Nanobody variants against a Chloroflexota ester cyclase

The target is an ester cyclase from Chloroflexota, with the sequence: MFDLPHSSGAEAVSLEENKAVVRRYREIYNTNQLDQLGEVLAADFTPHTLLPNVPRTLEGIKMVHQGTLAAFPDLRTTTEDLIAEGDKVAERWTQNMTHTGIAMFGAPAGSGKKIKTTGISIYRIANGKIVEHWANMDFVSVLQQIGAMPSPG

The starting nanobody, numbered sequentially along its chain rather than by an antibody scheme, is: EVQLVESGGGLVQPGGSLRLSCAASRFTVIDYTMYWVRQAPGKGLEWVSEIKAKSGTTKYPDSVKGRFTISRDNAKNTLYLQMNSLRPEDTAVYYCAAVPSADKVFDFYPPYYRGQGTLVTVSS

A model of the two together, with the target as the first chain:
């Protein structure tokens, strides 16, 4: 049987390396090892999906993550798919969490509501580090599950 | 720009008491819902007290209810946590924290302001 040369090359290795950066970022996030974010985030890292009054910097992301864990200490984000093309990686994920902490989204502290939501993040990778980040999530479902928004009939 | 500075931590024997303080600058503590949260070694964050903006209504989880009291001094812009009947399981780093518009619904996860924390060790 004649074997053709394997078509995988520097681009395929680069795409797998880009996915590995995103997997490492997710691990740091899930284990709350925010001091290690410099391994995977560029110094000029720009997170685009934040509320208007949050700095578009590493410090802004840390403020948001710490607050989220103060409300949902058991927060776990699971990567469902990783798709890489060019300098970008798309991650489809699921978040599971329980509202046992500080008040959030109009729910009183310690409401006990269990929440499952999903989202997609897009990462731009340059020189082995994340330089930009976008995210969209099913936030209406979060508000409905925590009791801040009624479910449609 | 908002700054929260905790103090008053230390070593105390079981059954003892400590009072933690949190000096706030660049905002007014009465205008925010304020929290004490703690993190014990190897554990996740645990809220241990809440004082509501304006009204001053307080709330506690069962683990500390009756032993801990949150309060504020609006003239000094300072938050306090009085901890009584301390137990070894109360050993943790304690943070004071503010969440802007904690009662509002947001389009995404909001920011969270806290200090660097103060260590409380309860041990014989």
């Amino acid at each position: 049987m004649f074997d053709l040369p394997h078509s995988s090359g520097a681009e395929a290795v680069s795409l797998e390396e880009n996915k590995a950066v995103v997997r490492r970022y997710r691990e740091i996030y899930n284990t709350n090892q925010l001091d290690q974010l410099g391994e995977v985030l560029a110094a000029d890292f720009t997170p685009h999906t934040l509320l208007p009054n949050v700095p578009r910097t590493l410090e802004g992301i840390k403020m948001v993550h710490q607050g989220t864990l103060a409300a949902f200490p058991d927060l776990r984000t699971t990567t469902e798919d990783l798709i890489a093309e060019g300098d970008k990686v798309a991650e489809r994920w699921t978040q599971n969490m329980t509202h046992t902490g500080i008040a959030m989204f109009g729910a009183p502290a310690g409401s006990g509501k269990k929440i499952k939501t999903t989202g997609i993040s897009i990462y731009r990778i340059a020189n082995g580090k994340i330089v930009e980040h976008w995210a969209n999530m099913d936030f209406v479902s979060v508000l409905q599950q925590i009791g801040a928004m009624p479910s449609p009939g | 720009e908002v700054q929260l500075v905790e103090s008053g931590g230390g070593l105390v024997q079981p059954g003892g008491s400590l009072r933690l303080s949190c000096a706030a600058s660049r905002f007014t503590v009465i205008d925010y819902t304020m929290y004490w949260v703690r993190q014990a070694p190897g554990k996740g964050l645990e809220w241990v007290s809440e004082i509501k903006a304006k009204s001053g209504t307080t709330k506690y989880p069962d683990s500390v209810k009756g032993r801990f009291t949150i309060s504020r001094d609006n003239a000094k812009n300072t938050l306090y946590l009085q901890m009584n009947s301390l137990r070894p399981e109360d050993t943790a780093v304690y943070y004071c924290a503010a969440v802007p518009s904690a009662d509002k619904v947001f389009d995404f996860y909001p920011p969270y302001y806290r200090g660097q924390g103060t260590l409380v060790t309860v041990s014989s």

All structures and binding outcomes described here are predicted, and none has been measured.

The first design makes the edit Y35K in CDR1, and predicted affinity falls. In the starting nanobody, Y35 rests against the target's I102 and forms a hydrogen bond with the backbone of its neighbour A103. With lysine, no reliable complex is predicted. A flexible, charged chain is probably a poor substitute for a ring that covers a nonpolar residue while holding a hydroxyl in place. The start remains the working design.

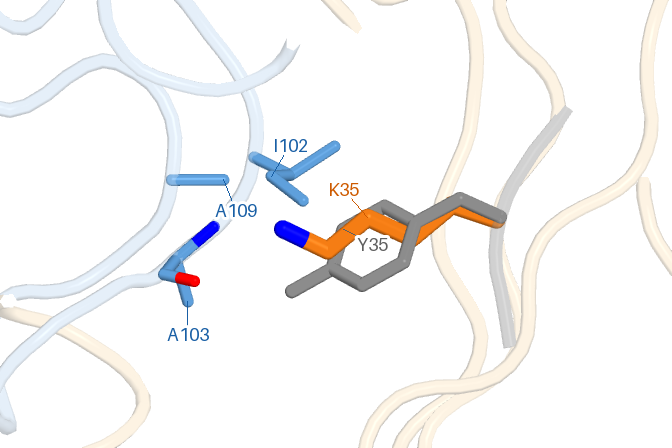
Y35K laid onto the earlier pose beside target I102, A103 and A109, with the old side chain gray, the new one orange and target residues blue. Here and below, any dashes link polar atoms that lie close in one sampled model; only those that persist from model to model count as bonds in the text.

Y35V+V99I is predicted to be damaging. Binder V99, in CDR3, only grazes the target's I102, the residue that Y35 lies against. Valine at position 35 is nonpolar but much shorter than tyrosine, and its side chain cannot form a hydrogen bond. That is a plausible cause, though the variant's placement is uncertain and the effects of the two edits cannot be separated. Neither is kept.

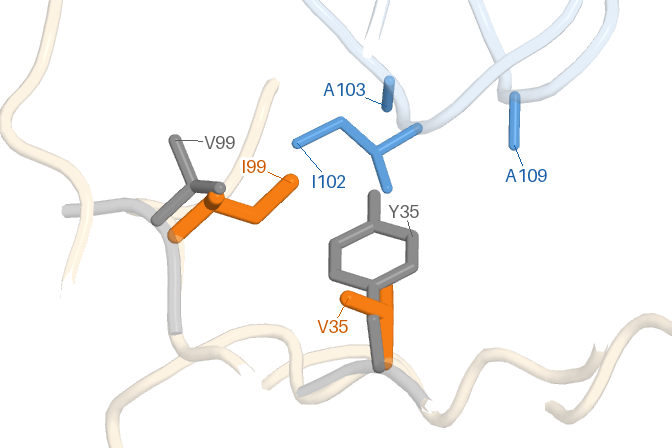
Y35V+V99I laid onto the earlier pose, with target I102, A103 and A109.

With Y35L, predicted affinity again drops below that of the start, and the binding mode is unresolved. Leucine would ordinarily suit a partner such as target I102, so nonpolar character alone seems insufficient. Lysine, valine and leucine all lack the ring and the hydroxyl that reaches target A103, and either feature or both may matter. Y35 stays.

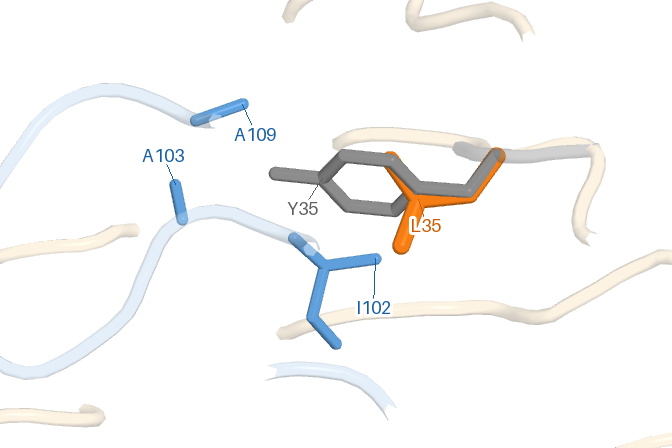
Y35L superimposed on the earlier pose, near target I102, A103 and A109.

F106Y+D107T, in CDR3, is predicted to be advantageous. The edited residues keep their partners: the ring at 106 still lies against target L51, and residue 107 still only brushes target L51 and F139. Nearby, binder A102 gains a backbone hydrogen bond with target F105, binder F108 reaches target L50, and binder Y109 trades target F105 for F139. Removing a charge beside nonpolar residues may help the loop settle, but neither edit can be credited alone. Both enter the working design.

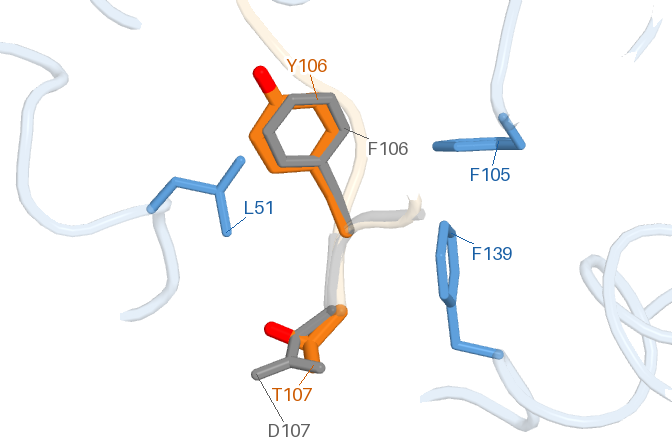
F106Y+D107T with target L51, F105 and F139.

Predicted affinity rises sharply with F108P. The phenylalanine lay across target L50, L51 and M137, whereas the proline sits against F139 in a target helix, and binder Y109 gains contact with target V64. Other interactions go, including the hydrogen bond from binder A102 and the contacts of binder V105 and Y106 with target L143 and L51, respectively. The contacts alone do not explain so large a gain. Proline restricts the backbone and may hold CDR3 in a shape that fits this surface. The working design is now F106Y+D107T+F108P.

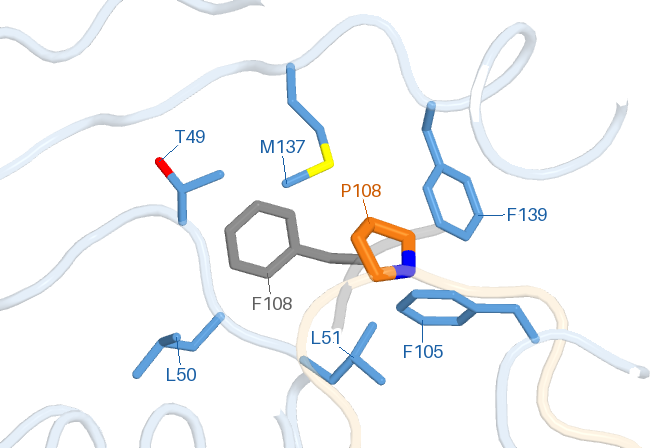
F108P among target T49, L50, L51, F105, M137 and F139.

V105P is predicted to be tolerated, with about the same affinity as the working design. Binder V105 makes backbone hydrogen bonds with target F105 and G106. Proline, which has no backbone NH to donate, instead lightly touches those two residues and target F139, L143 and A148. Either the bonds contribute little or added rigidity offsets their loss. The edit is not carried forward.

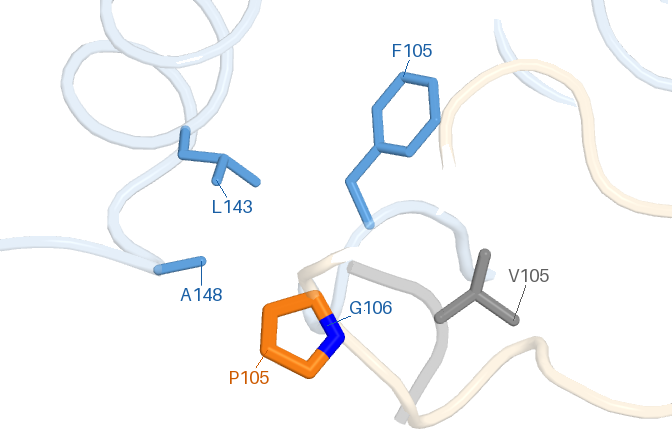
V105P with the old binder laid onto the new pose, beside target F105, G106, L143 and A148.

Y35R+Y106F is predicted to be severely damaging. In the working design, Y35 holds target I102 and A103, while Y106 lies against target G106 and A148. The variant has no dependable pose for comparison. The earlier results at position 35 make arginine the likelier cause, but removing the hydroxyl at 106 may also contribute. Both tyrosines are retained.

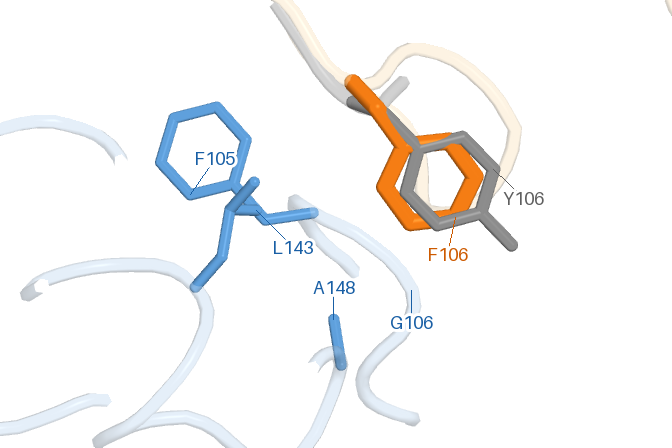
The Y106F edit of this pair, with target F105, G106, L143 and A148.

With Y112K, predicted affinity falls steeply. Binder Y112, in CDR3, lies over Q66, G67 and A70 of a target helix and also touches I102 in a target loop. The small glycine and alanine probably leave a shallow surface that suits a flat ring, letting it bridge helix and loop. Lysine has no such face, and the variant cannot be placed on the target with confidence.

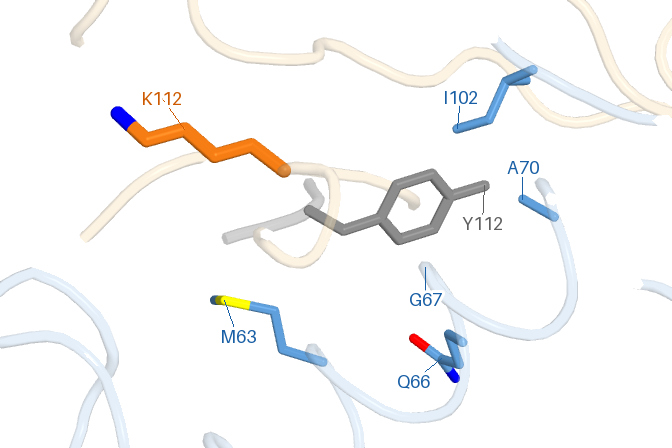
Y112K laid onto the earlier pose, with target M63, Q66, G67, A70 and I102.

Y112E puts the opposite charge at the same position and is also predicted to be very damaging. Again no trustworthy complex emerges. Since both charges fare badly, the likely problem is the loss of the ring, together with the cost of burying any charge on this largely nonpolar patch. The working design keeps Y112.

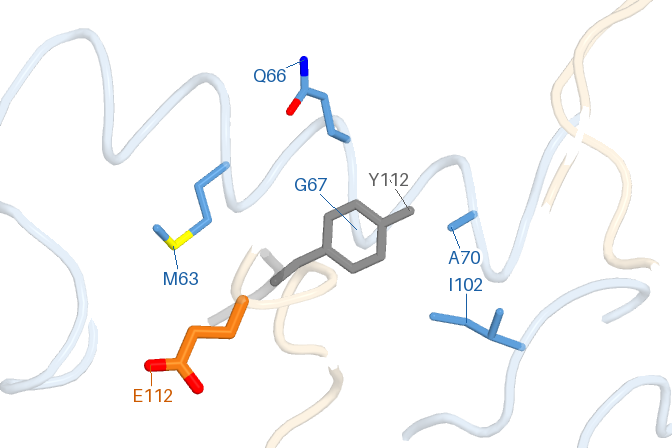
Y112E superimposed on the earlier pose, with target M63, Q66, G67, A70 and I102.

P108Q lowers predicted affinity. Where proline rested on target F139, glutamine lies against target L50 and L51 and forms a hydrogen bond with the L50 backbone. Binder V105 and Y106 regain target L143 and L51, and binder Y109 shifts from target V64 to T68. This resembles the arrangement before F108P, and the new hydrogen bond apparently does not compensate for the proline.

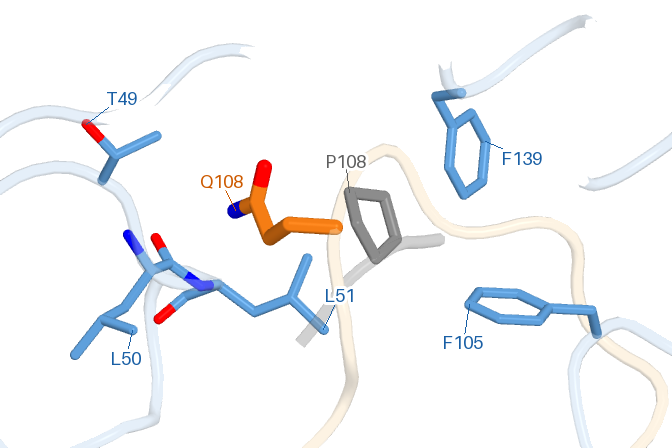
P108Q with target T49, L50, L51, F105 and F139.

P108M is likewise predicted to be damaging. Methionine reaches target T49, L50 and L51 in place of F139. Binder Y109 gains target T68 and M97 and a hydrogen bond to target Q95, but again loses V64. Phenylalanine, glutamine and methionine thus all engage target L50 and L51, and all trail proline, which suggests that loop shape matters more here than added contacts. P108 stays.

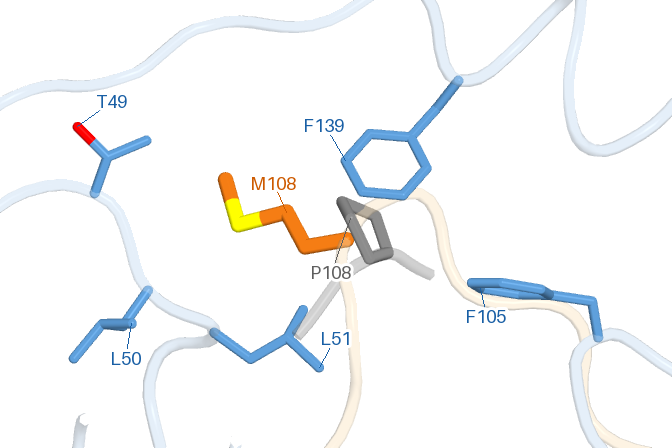
P108M with target T49, L50, L51, F105 and F139.

With K104D, in CDR3, predicted affinity rises. Neither the lysine nor the aspartate has a lasting contact with the target. The differences appear at the binder's framework residue W47, which gains target I102 and G110 and loses its hydrogen bond to the backbone of target T100. The charge reversal may act through loop conformation or longer-range electrostatics, but the contacts do not establish a cause. K104D joins the working design.

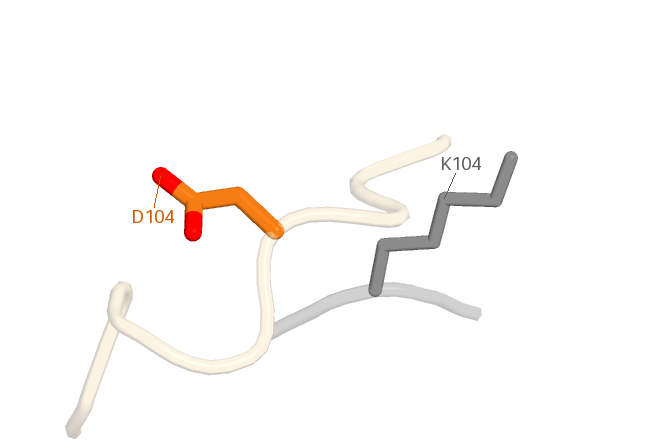
K104D with the old binder laid onto the new pose and no target residue close enough to be drawn.

V105P, now made alongside D104, leaves predicted affinity essentially unchanged. In this background the valine only skims target F105, G106 and L143, and the proline settles against G106. Similar results in both backgrounds suggest that the position accepts either small nonpolar residue. The working design retains valine.

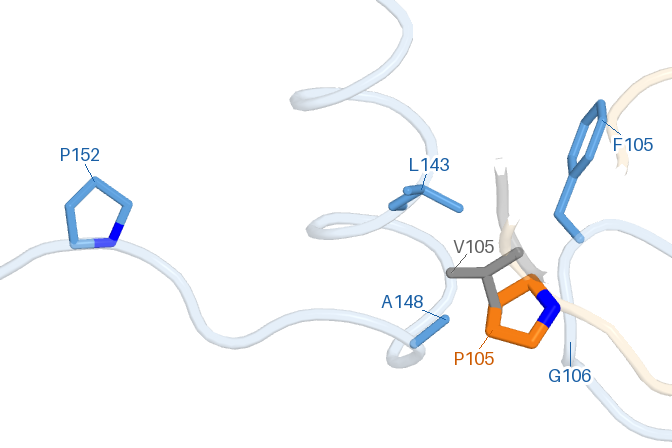
V105P with target F105, G106, L143, A148 and P152.

P111Y brings a large fall in predicted affinity. Binder P111, in CDR3, fits against N53 and V54 in a target loop. Tyrosine keeps V54, loses N53 and extends to target M63 and V64, while binder V99 and P110 gain target I102 and F105, respectively. These added contacts do not account for the fall. The loss of proline's backbone constraint, or of its compact fit, may do so. The edit is set aside.

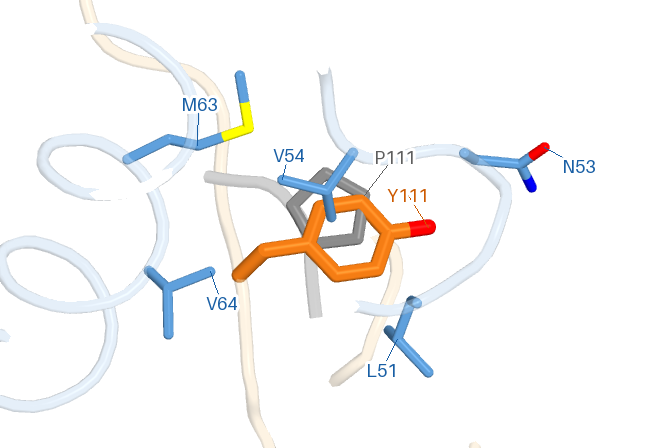
P111Y with target L51, N53, V54, M63 and V64.

P111G is predicted to be strongly damaging too. Glycine gives up proline's fit against target N53 and V54 and makes only faint contact with V54 and M63. Elsewhere, binder Y109 gains target T49 and binder W47 loses target G110. With both a larger and a smaller residue faring poorly, proline's rigid ring seems to be what suits this position, and it stays.

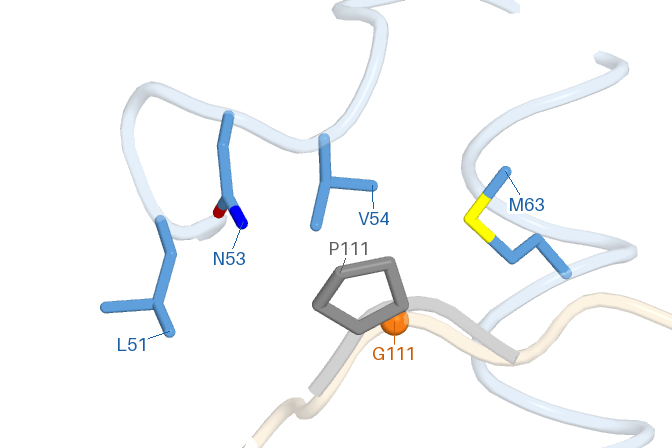
P111G with target L51, N53, V54 and M63.

The best design of the series is K104D+F106Y+D107T+F108P, which has a confidently modelled interface and a predicted affinity far above that of the start. Its sequence is: EVQLVESGGGLVQPGGSLRLSCAASRFTVIDYTMYWVRQAPGKGLEWVSEIKAKSGTTKYPDSVKGRFTISRDNAKNTLYLQMNSLRPEDTAVYYCAAVPSADDVYTPYPPYYRGQGTLVTVSS

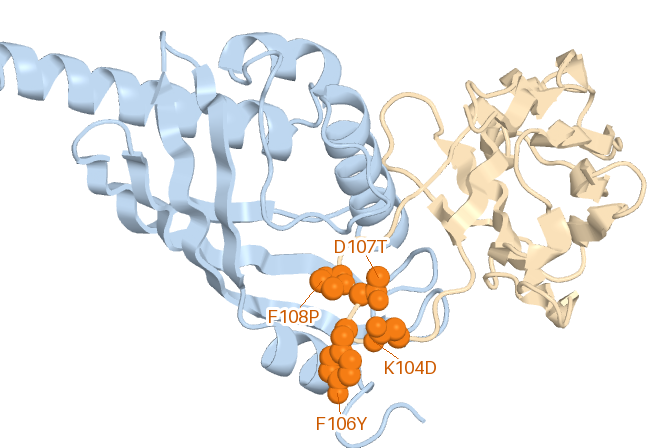
The final complex, with the target pale blue, the binder pale orange and the side chains that differ from the start as orange spheres.

On this target, the predictions favor a binder that covers a largely nonpolar surface with aromatic rings and a constrained CDR3. They favor tyrosine at binder position 35, against target I102 and the A103 backbone, and at 112, between the target's Q66 to A70 helical stretch and I102. Proline is preferred at 108, against target F139, and at 111, against target N53 and V54. Binder L45, W47, K59, Y109 and Y113 also carry the modelled interface, although no edit tests what they require.

The predictions also favor Y106 with T107, as a pair, and aspartate over lysine at 104, while 105 takes valine or proline. They argue against charged or aliphatic replacements for Y35, either charge at 112, and giving up the proline at 108 or 111, even for a side chain that touches more of the target.